Client: The target is Carrier domain-containing protein, from Elusimicrobiaceae.

Target sequence: MQQQTIDEIKTLIAENIDLGGNDVSGFGAEDAIFGDSGLCLDSLDAVELIMLLQKKYGILIENMQQGREVFKTMGTLADYIEKNRKK

Starting minibinder: SEAAYAAALDEILAEAEGGDDPHETLKKLEKVVVDLLEHGTKKEKAKLKAIINRIIDELAAPMGEEEVLNRLIKAVN

Backbone model:
Amino acid sequence: MQQQTIDEIKTLIAENIDLGGNDVSGFGAEDAIFGDSGLCLDSLDAVELIMLLQKKYGILIENMQQGREVFKTMGTLADYIEKNRKK
Amino acid sequence: SEAAYAAALDEILAEAEGGDDPHETLKKLEKVVVDLLEHGTKKEKAKLKAIINRIIDELAAPMGEEEVLNRLIKAVN
């Protein structure tokens, strides 16, 4: 289910990426992951997230172009994970 | 020991911060980025971010932010 995957992503991010004291509990499918809204992660956070996703789910995101499409929102990332996860 | 490992990562970051050639600095970071992201302290990760941003600024042409990030993505995969 998308919500269960979103909850897993929020936990993964909160446990591994410094959010500067921000709380992930209020973020859902329509919230942006990067940029000036939503979780507001930056480009190195994107590289770290790519690494974490490969390790946890076995998915491969090969470059920033692909990342921008996958990481548009929590929901697009969750859908991508559900469709492509190897574990 | 944990202290010796942390000192080694700090030394690598200090060398990278002091480098004059952003291409060489990026090559050095590609070799250690997984270790830094998996095992680095909050301070070490913040320093890595600062160095990457400096490399991006110094390399604006001919290598842009996306190319630097794509090399780091390749290194972590």

Consultant: All structures and binding outcomes here are computed predictions, not measurements.

Client: What's the likely effect of p.Leu72Lys in the binder?

Consultant: Likely a loss in predicted binding. Leu72, on helix 4, rests against target Val47, and the lysine design cannot be placed reliably. A charge probably suits that hydrophobic spot poorly.

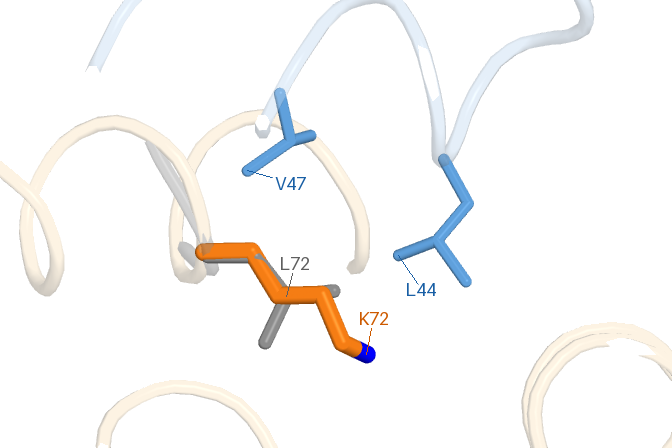
Binder p.Leu72Lys, with the old side chain gray, the new one orange, and target Leu44 and Val47 blue. In every panel, a dashed line is a polar contact in that particular model; the description keeps to bonds found in a majority of the models.

Client: Relative to the parent sequence, would p.Asn77Met be expected to raise or lower binding?

Consultant: Neither; predicted binding is about the same. At the binder's tail, Asn77 touches target Leu60 and hydrogen-bonds to the target's Ile61 backbone. Methionine loses that bond and only grazes the area, while binder Leu69 gains contact with target Leu44.

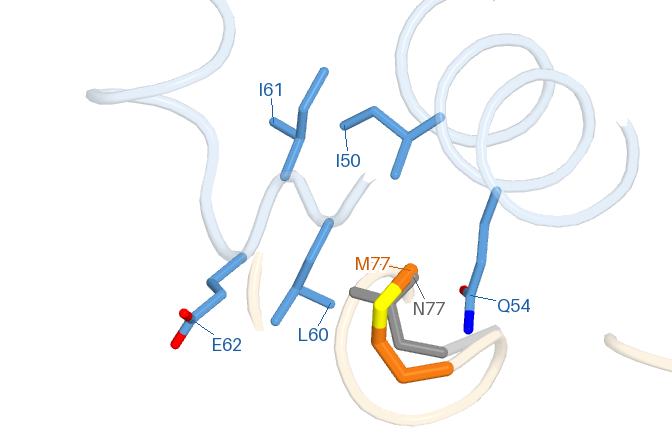
Binder p.Asn77Met beside target Gln54, Leu60 and Ile61.

Client: I'm deciding whether to order p.Ile73Asp. Is it predicted to bind better or worse?

Consultant: About the same, as modelled. Ile73, on helix 4, meets target Val47, Ile50, Glu62, Asn63 and Met64; aspartate keeps only Ile50 and Met64. Elsewhere, binder Lys42 and Ala46 gain contacts while Glu38 and Lys49 lose some, so a shifted fit may compensate.

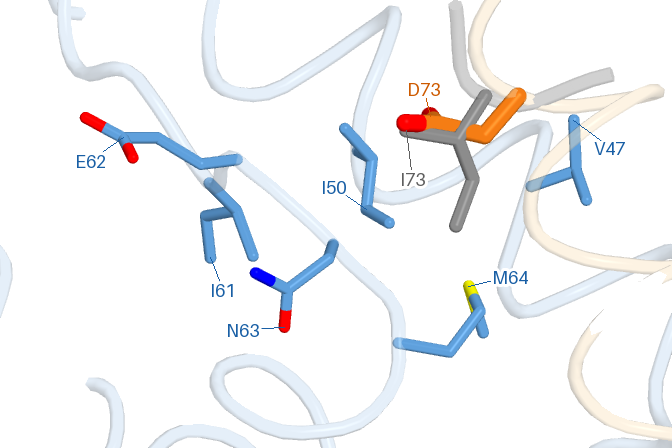
Binder p.Ile73Asp among target Val47, Ile50 and Met64.

Client: For p.Lys42Ala, which way does modelled binding move?

Consultant: Neither way, in the prediction. Alanine removes helix 3's salt bridge to target Asp18 and makes no lasting contact, suggesting that this pairing is dispensable.

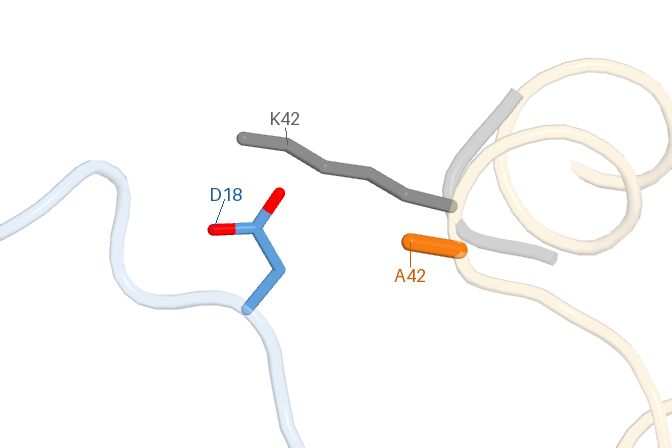
Binder p.Lys42Ala opposite target Asp18.

Client: What's the likely effect of p.Glu66Ala?

Consultant: Likely no real change. Glu66, on helix 4, lies against target Met64 and forms a salt bridge with target Arg68. Alanine gives up both at no apparent cost.

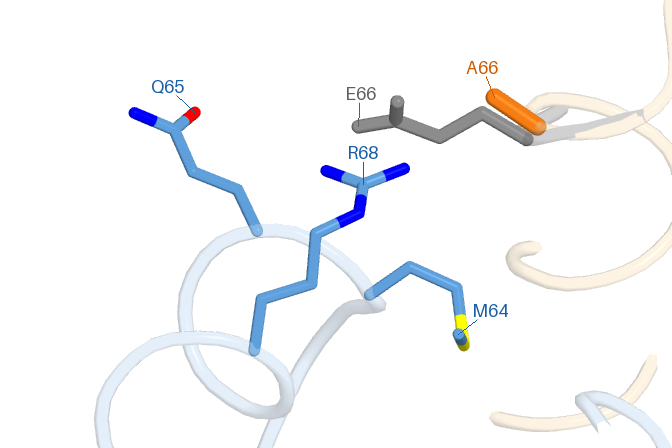
Binder p.Glu66Ala near target Met64 and Arg68.

Client: Would p.Val34Ala be expected to raise or lower binding?

Consultant: It would likely leave computed binding unchanged. Either side chain at this helix 2 position only brushes target Met51, although binder Glu38 loses its contact with that methionine.

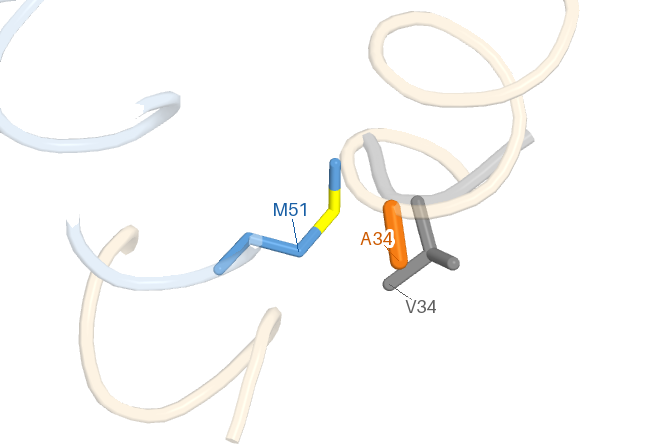
Binder p.Val34Ala near target Met51.

Client: If I order p.Asn77Phe, is it expected to bind better or worse?

Consultant: Worse; predicted binding drops. The tail's contacts with target Leu60 and Ile61 give way to an uncertain binding arrangement. Since flexible methionine is tolerated, the rigid ring may be the difficulty.

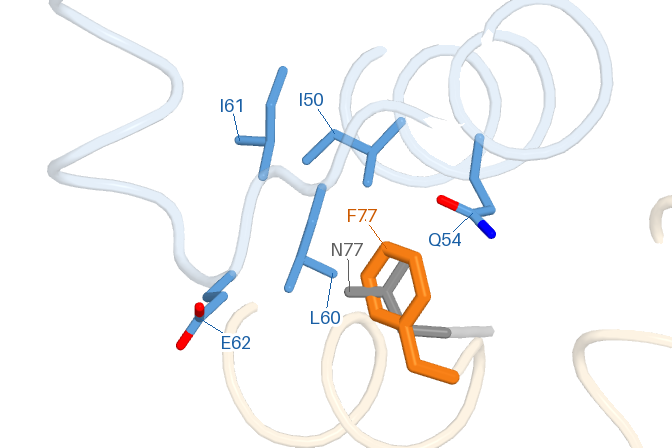
Binder p.Asn77Phe beside target Leu60 and Ile61.

Client: For p.Lys42Gly, what is the direction of any change?

Consultant: No real change is predicted. Like alanine, glycine loses the salt bridge to target Asp18 and offers nothing in exchange. The starting design remains the parent sequence.

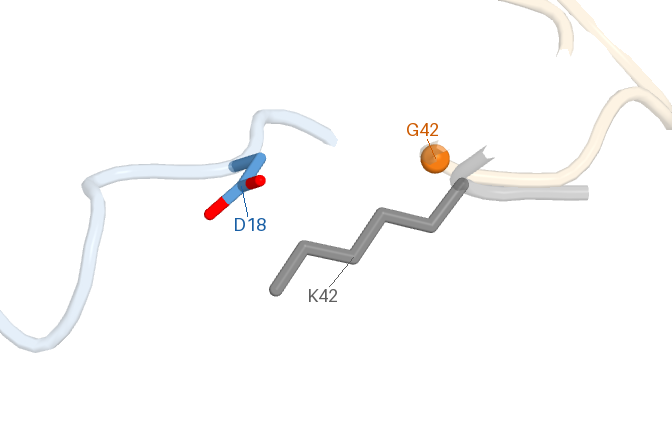
Binder p.Lys42Gly opposite target Asp18.

Client: What's the likely effect of p.Ala61Glu?

Consultant: Likely a large gain in predicted binding, and this becomes the parent sequence. Neither residue at this helix 3 position steadily touches the target. Elsewhere, binder Lys42 gains target Asn16 and binder Ala46 gains target Asp18, while binder Glu38 and Lys49 lose some packing. These contacts don't explain so large a gain.

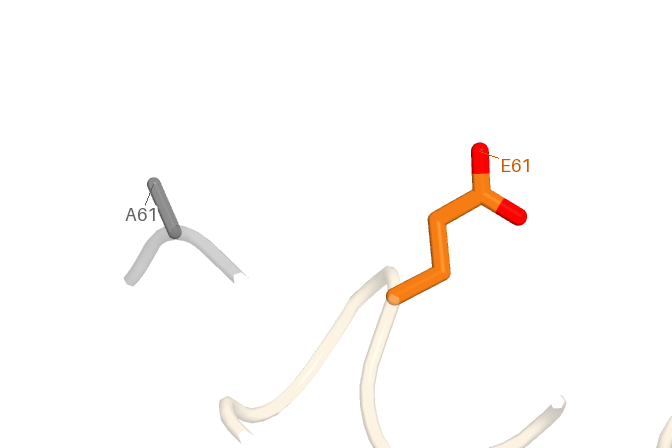
Binder p.Ala61Glu, with the old binder laid onto the new pose and no target residue close enough to draw.

Client: Relative to that parent sequence, is p.Glu66Gln predicted to raise or lower binding?

Consultant: Neither, most likely. Glutamine trades the salt bridge with target Arg68 for a hydrogen bond and lets go of target Met64. Again, the charge appears optional.

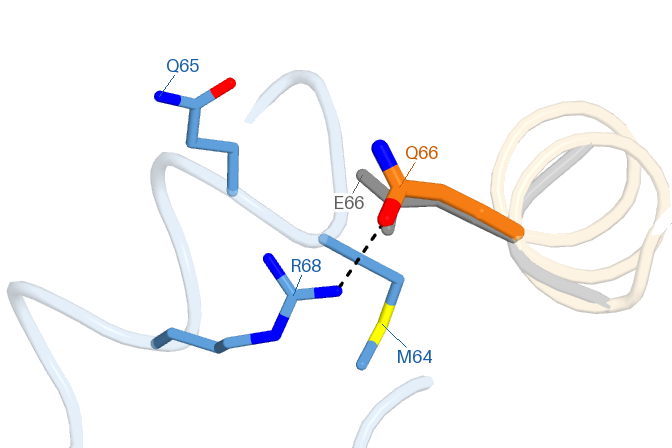
Binder p.Glu66Gln near target Met64 and Arg68.

Client: I'm considering ordering p.Ile73Met. Is it expected to bind better or worse?

Consultant: Far worse, by prediction, so Ile73 stays. Methionine still meets target Ile50, Asn63 and Met64, losing only Glu62. That hardly explains the drop, because aspartate loses the same contact harmlessly, albeit in the earlier parent sequence.

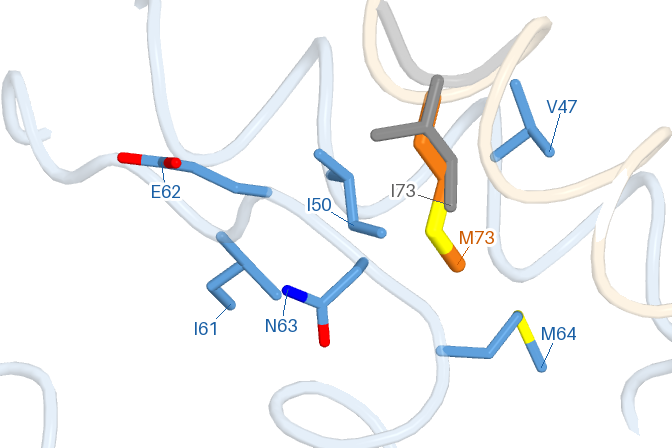
Binder p.Ile73Met among target Ile50, Glu62, Asn63 and Met64.

Client: For p.Asn53His, which way does predicted binding go?

Consultant: Upward: modelled binding improves, and His53 joins the parent sequence. Asn53, on helix 3, only skims target Asp42 and Leu44. Histidine hydrogen-bonds to that aspartate, plausibly because its ring brings a donor within reach.

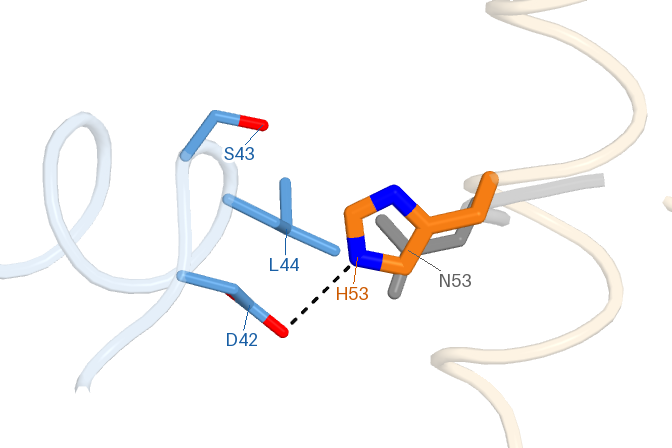
Binder p.Asn53His facing target Asp42, Ser43 and Leu44.

Client: What's the likely effect of p.Lys49Met, p.Leu69Asn and p.Ile73Phe together?

Consultant: Likely a large loss in computed binding, so none is kept. On helix 3, Met49 swaps salt bridges with target Asp42 and Asp45 for contact with target Leu44. On helix 4, Asn69 keeps target Met64 but loses Ser43, while Phe73 adds target Ala46 and Val47. Binder Glu38 and His53 also gain packing. Losing the charge pairing may outweigh these additions, but no single replacement can be blamed.

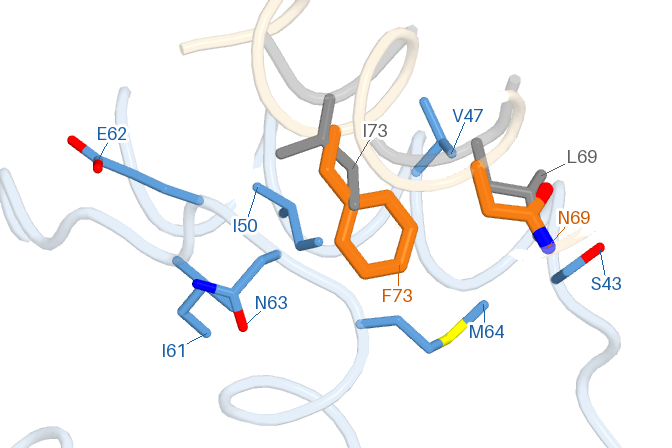
Binder p.Ile73Phe and p.Leu69Asn near target Ser43, Val47, Ile50 and Met64.

Client: Would combining p.Glu66Arg, p.Leu69Glu and p.Leu72Glu be expected to raise or lower binding?

Consultant: It is predicted to lower it sharply, so the parent sequence stands. The original residues touch target Ser43, Val47, Met64 and Arg68, whereas this design finds no dependable placement. Arginine may repel target Arg68, and glutamates may suit the leucines' hydrophobic partners poorly, but the effects can't be separated.

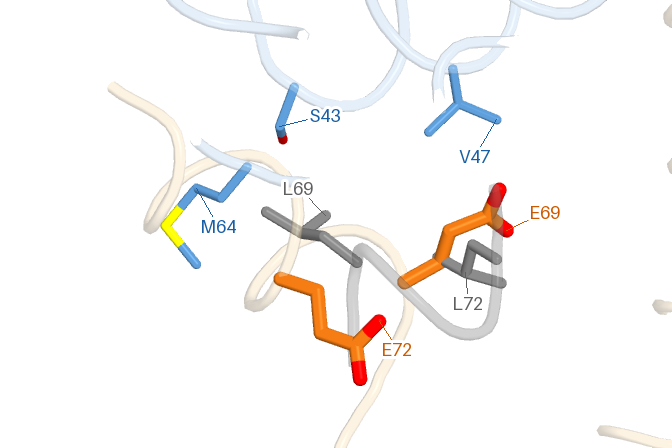
Binder p.Leu69Glu and p.Leu72Glu near target Ser43, Val47 and Met64.

Client: Suppose I order p.Ala3Gly, p.Leu69Tyr and p.Asn77Gln in one design. Is the prediction better or worse?

Consultant: Better; predicted binding improves, and all three carry forward. Binder position 3, in a loop, has no lasting target contact either way. Tyr69 meets target Ser43 and Met64 as leucine does, and Gln77 preserves the contact with target Leu60 and the backbone bond to target Ile61. With the partners unchanged, the contacts don't reveal what helps.

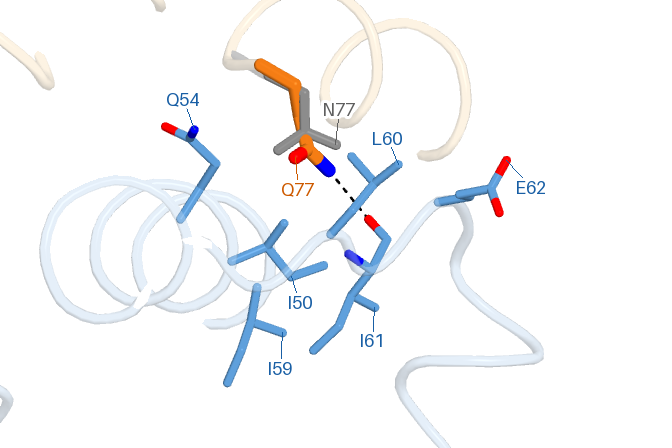
Binder p.Asn77Gln beside target Leu60 and Ile61.

Client: For p.Gln77Asn, what is the direction of any change?

Consultant: Steeply downward in the prediction, so Gln77 stays. Glutamine engages target Leu60 and Ile61, but with asparagine the binder has no convincing placement. Glutamine thus matters alongside binder Gly3 and Tyr69, although asparagine serves in earlier designs. Perhaps this combination needs the longer reach.

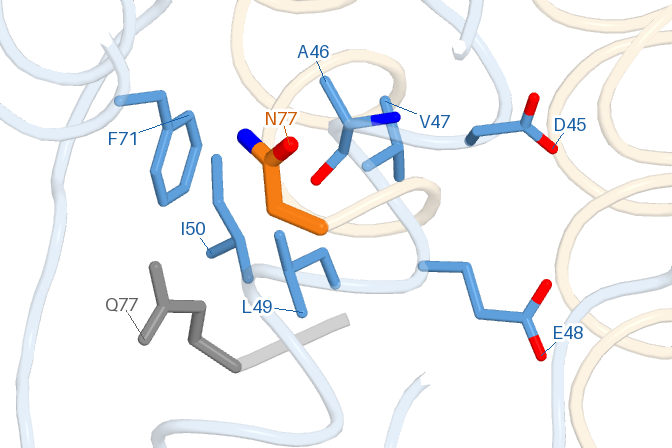
Binder p.Gln77Asn, laid onto the earlier design's pose, with target residues including Asp45, Val47, Glu48 and Ile50.

Client: Which design comes out best overall?

Consultant: The one carrying p.Ala3Gly, p.Asn53His, p.Ala61Glu, p.Leu69Tyr and p.Asn77Gln. It is predicted to bind far better than the start, with a confidently modelled interface.

Its sequence: SEGAYAAALDEILAEAEGGDDPHETLKKLEKVVVDLLEHGTKKEKAKLKAIIHRIIDELAEPMGEEEVYNRLIKAVQ

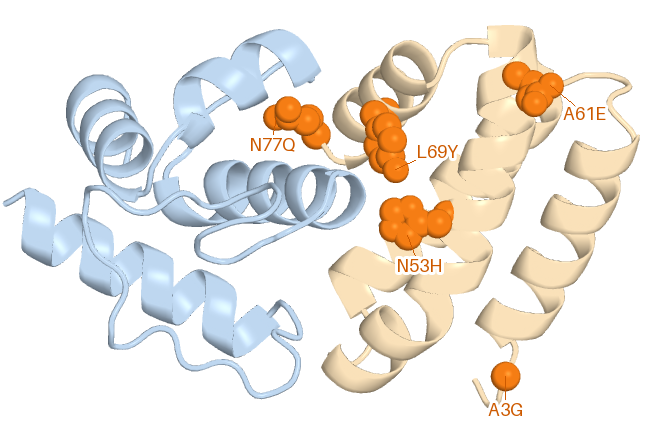
The whole final complex, with the target pale blue, the binder pale orange and side chains that differ from the start as orange spheres.

Client: What does this target want from a binder?

Consultant: The predictions favor a largely hydrophobic face on helix 4: Tyr69 against target Ser43 and Met64, Leu72 and Val76 against target Val47, and Ile73 against target Ile50 and Met64. Amides reach the target's backbone, with binder Asn70 bonding to target Met64 and binder Gln77 to target Ile61.

On helix 3, they favor a hydrogen-bonding His53 at target Asp42, with positive Lys49 pairing with target Asp42 and Asp45. Binder Glu61 is strongly favored for unclear reasons. The individual importance of binder Lys49, Tyr69, Asn70 and Val76 is untested, while the salt bridges from binder positions 42 and 66 appear optional.

In the binder, the predictions argue against lysine at 72, methionine at 73, phenylalanine at 77, and shortening Gln77 once Gly3 and Tyr69 are present. They also disfavor the combinations Met49, Asn69 and Phe73, and Arg66, Glu69 and Glu72.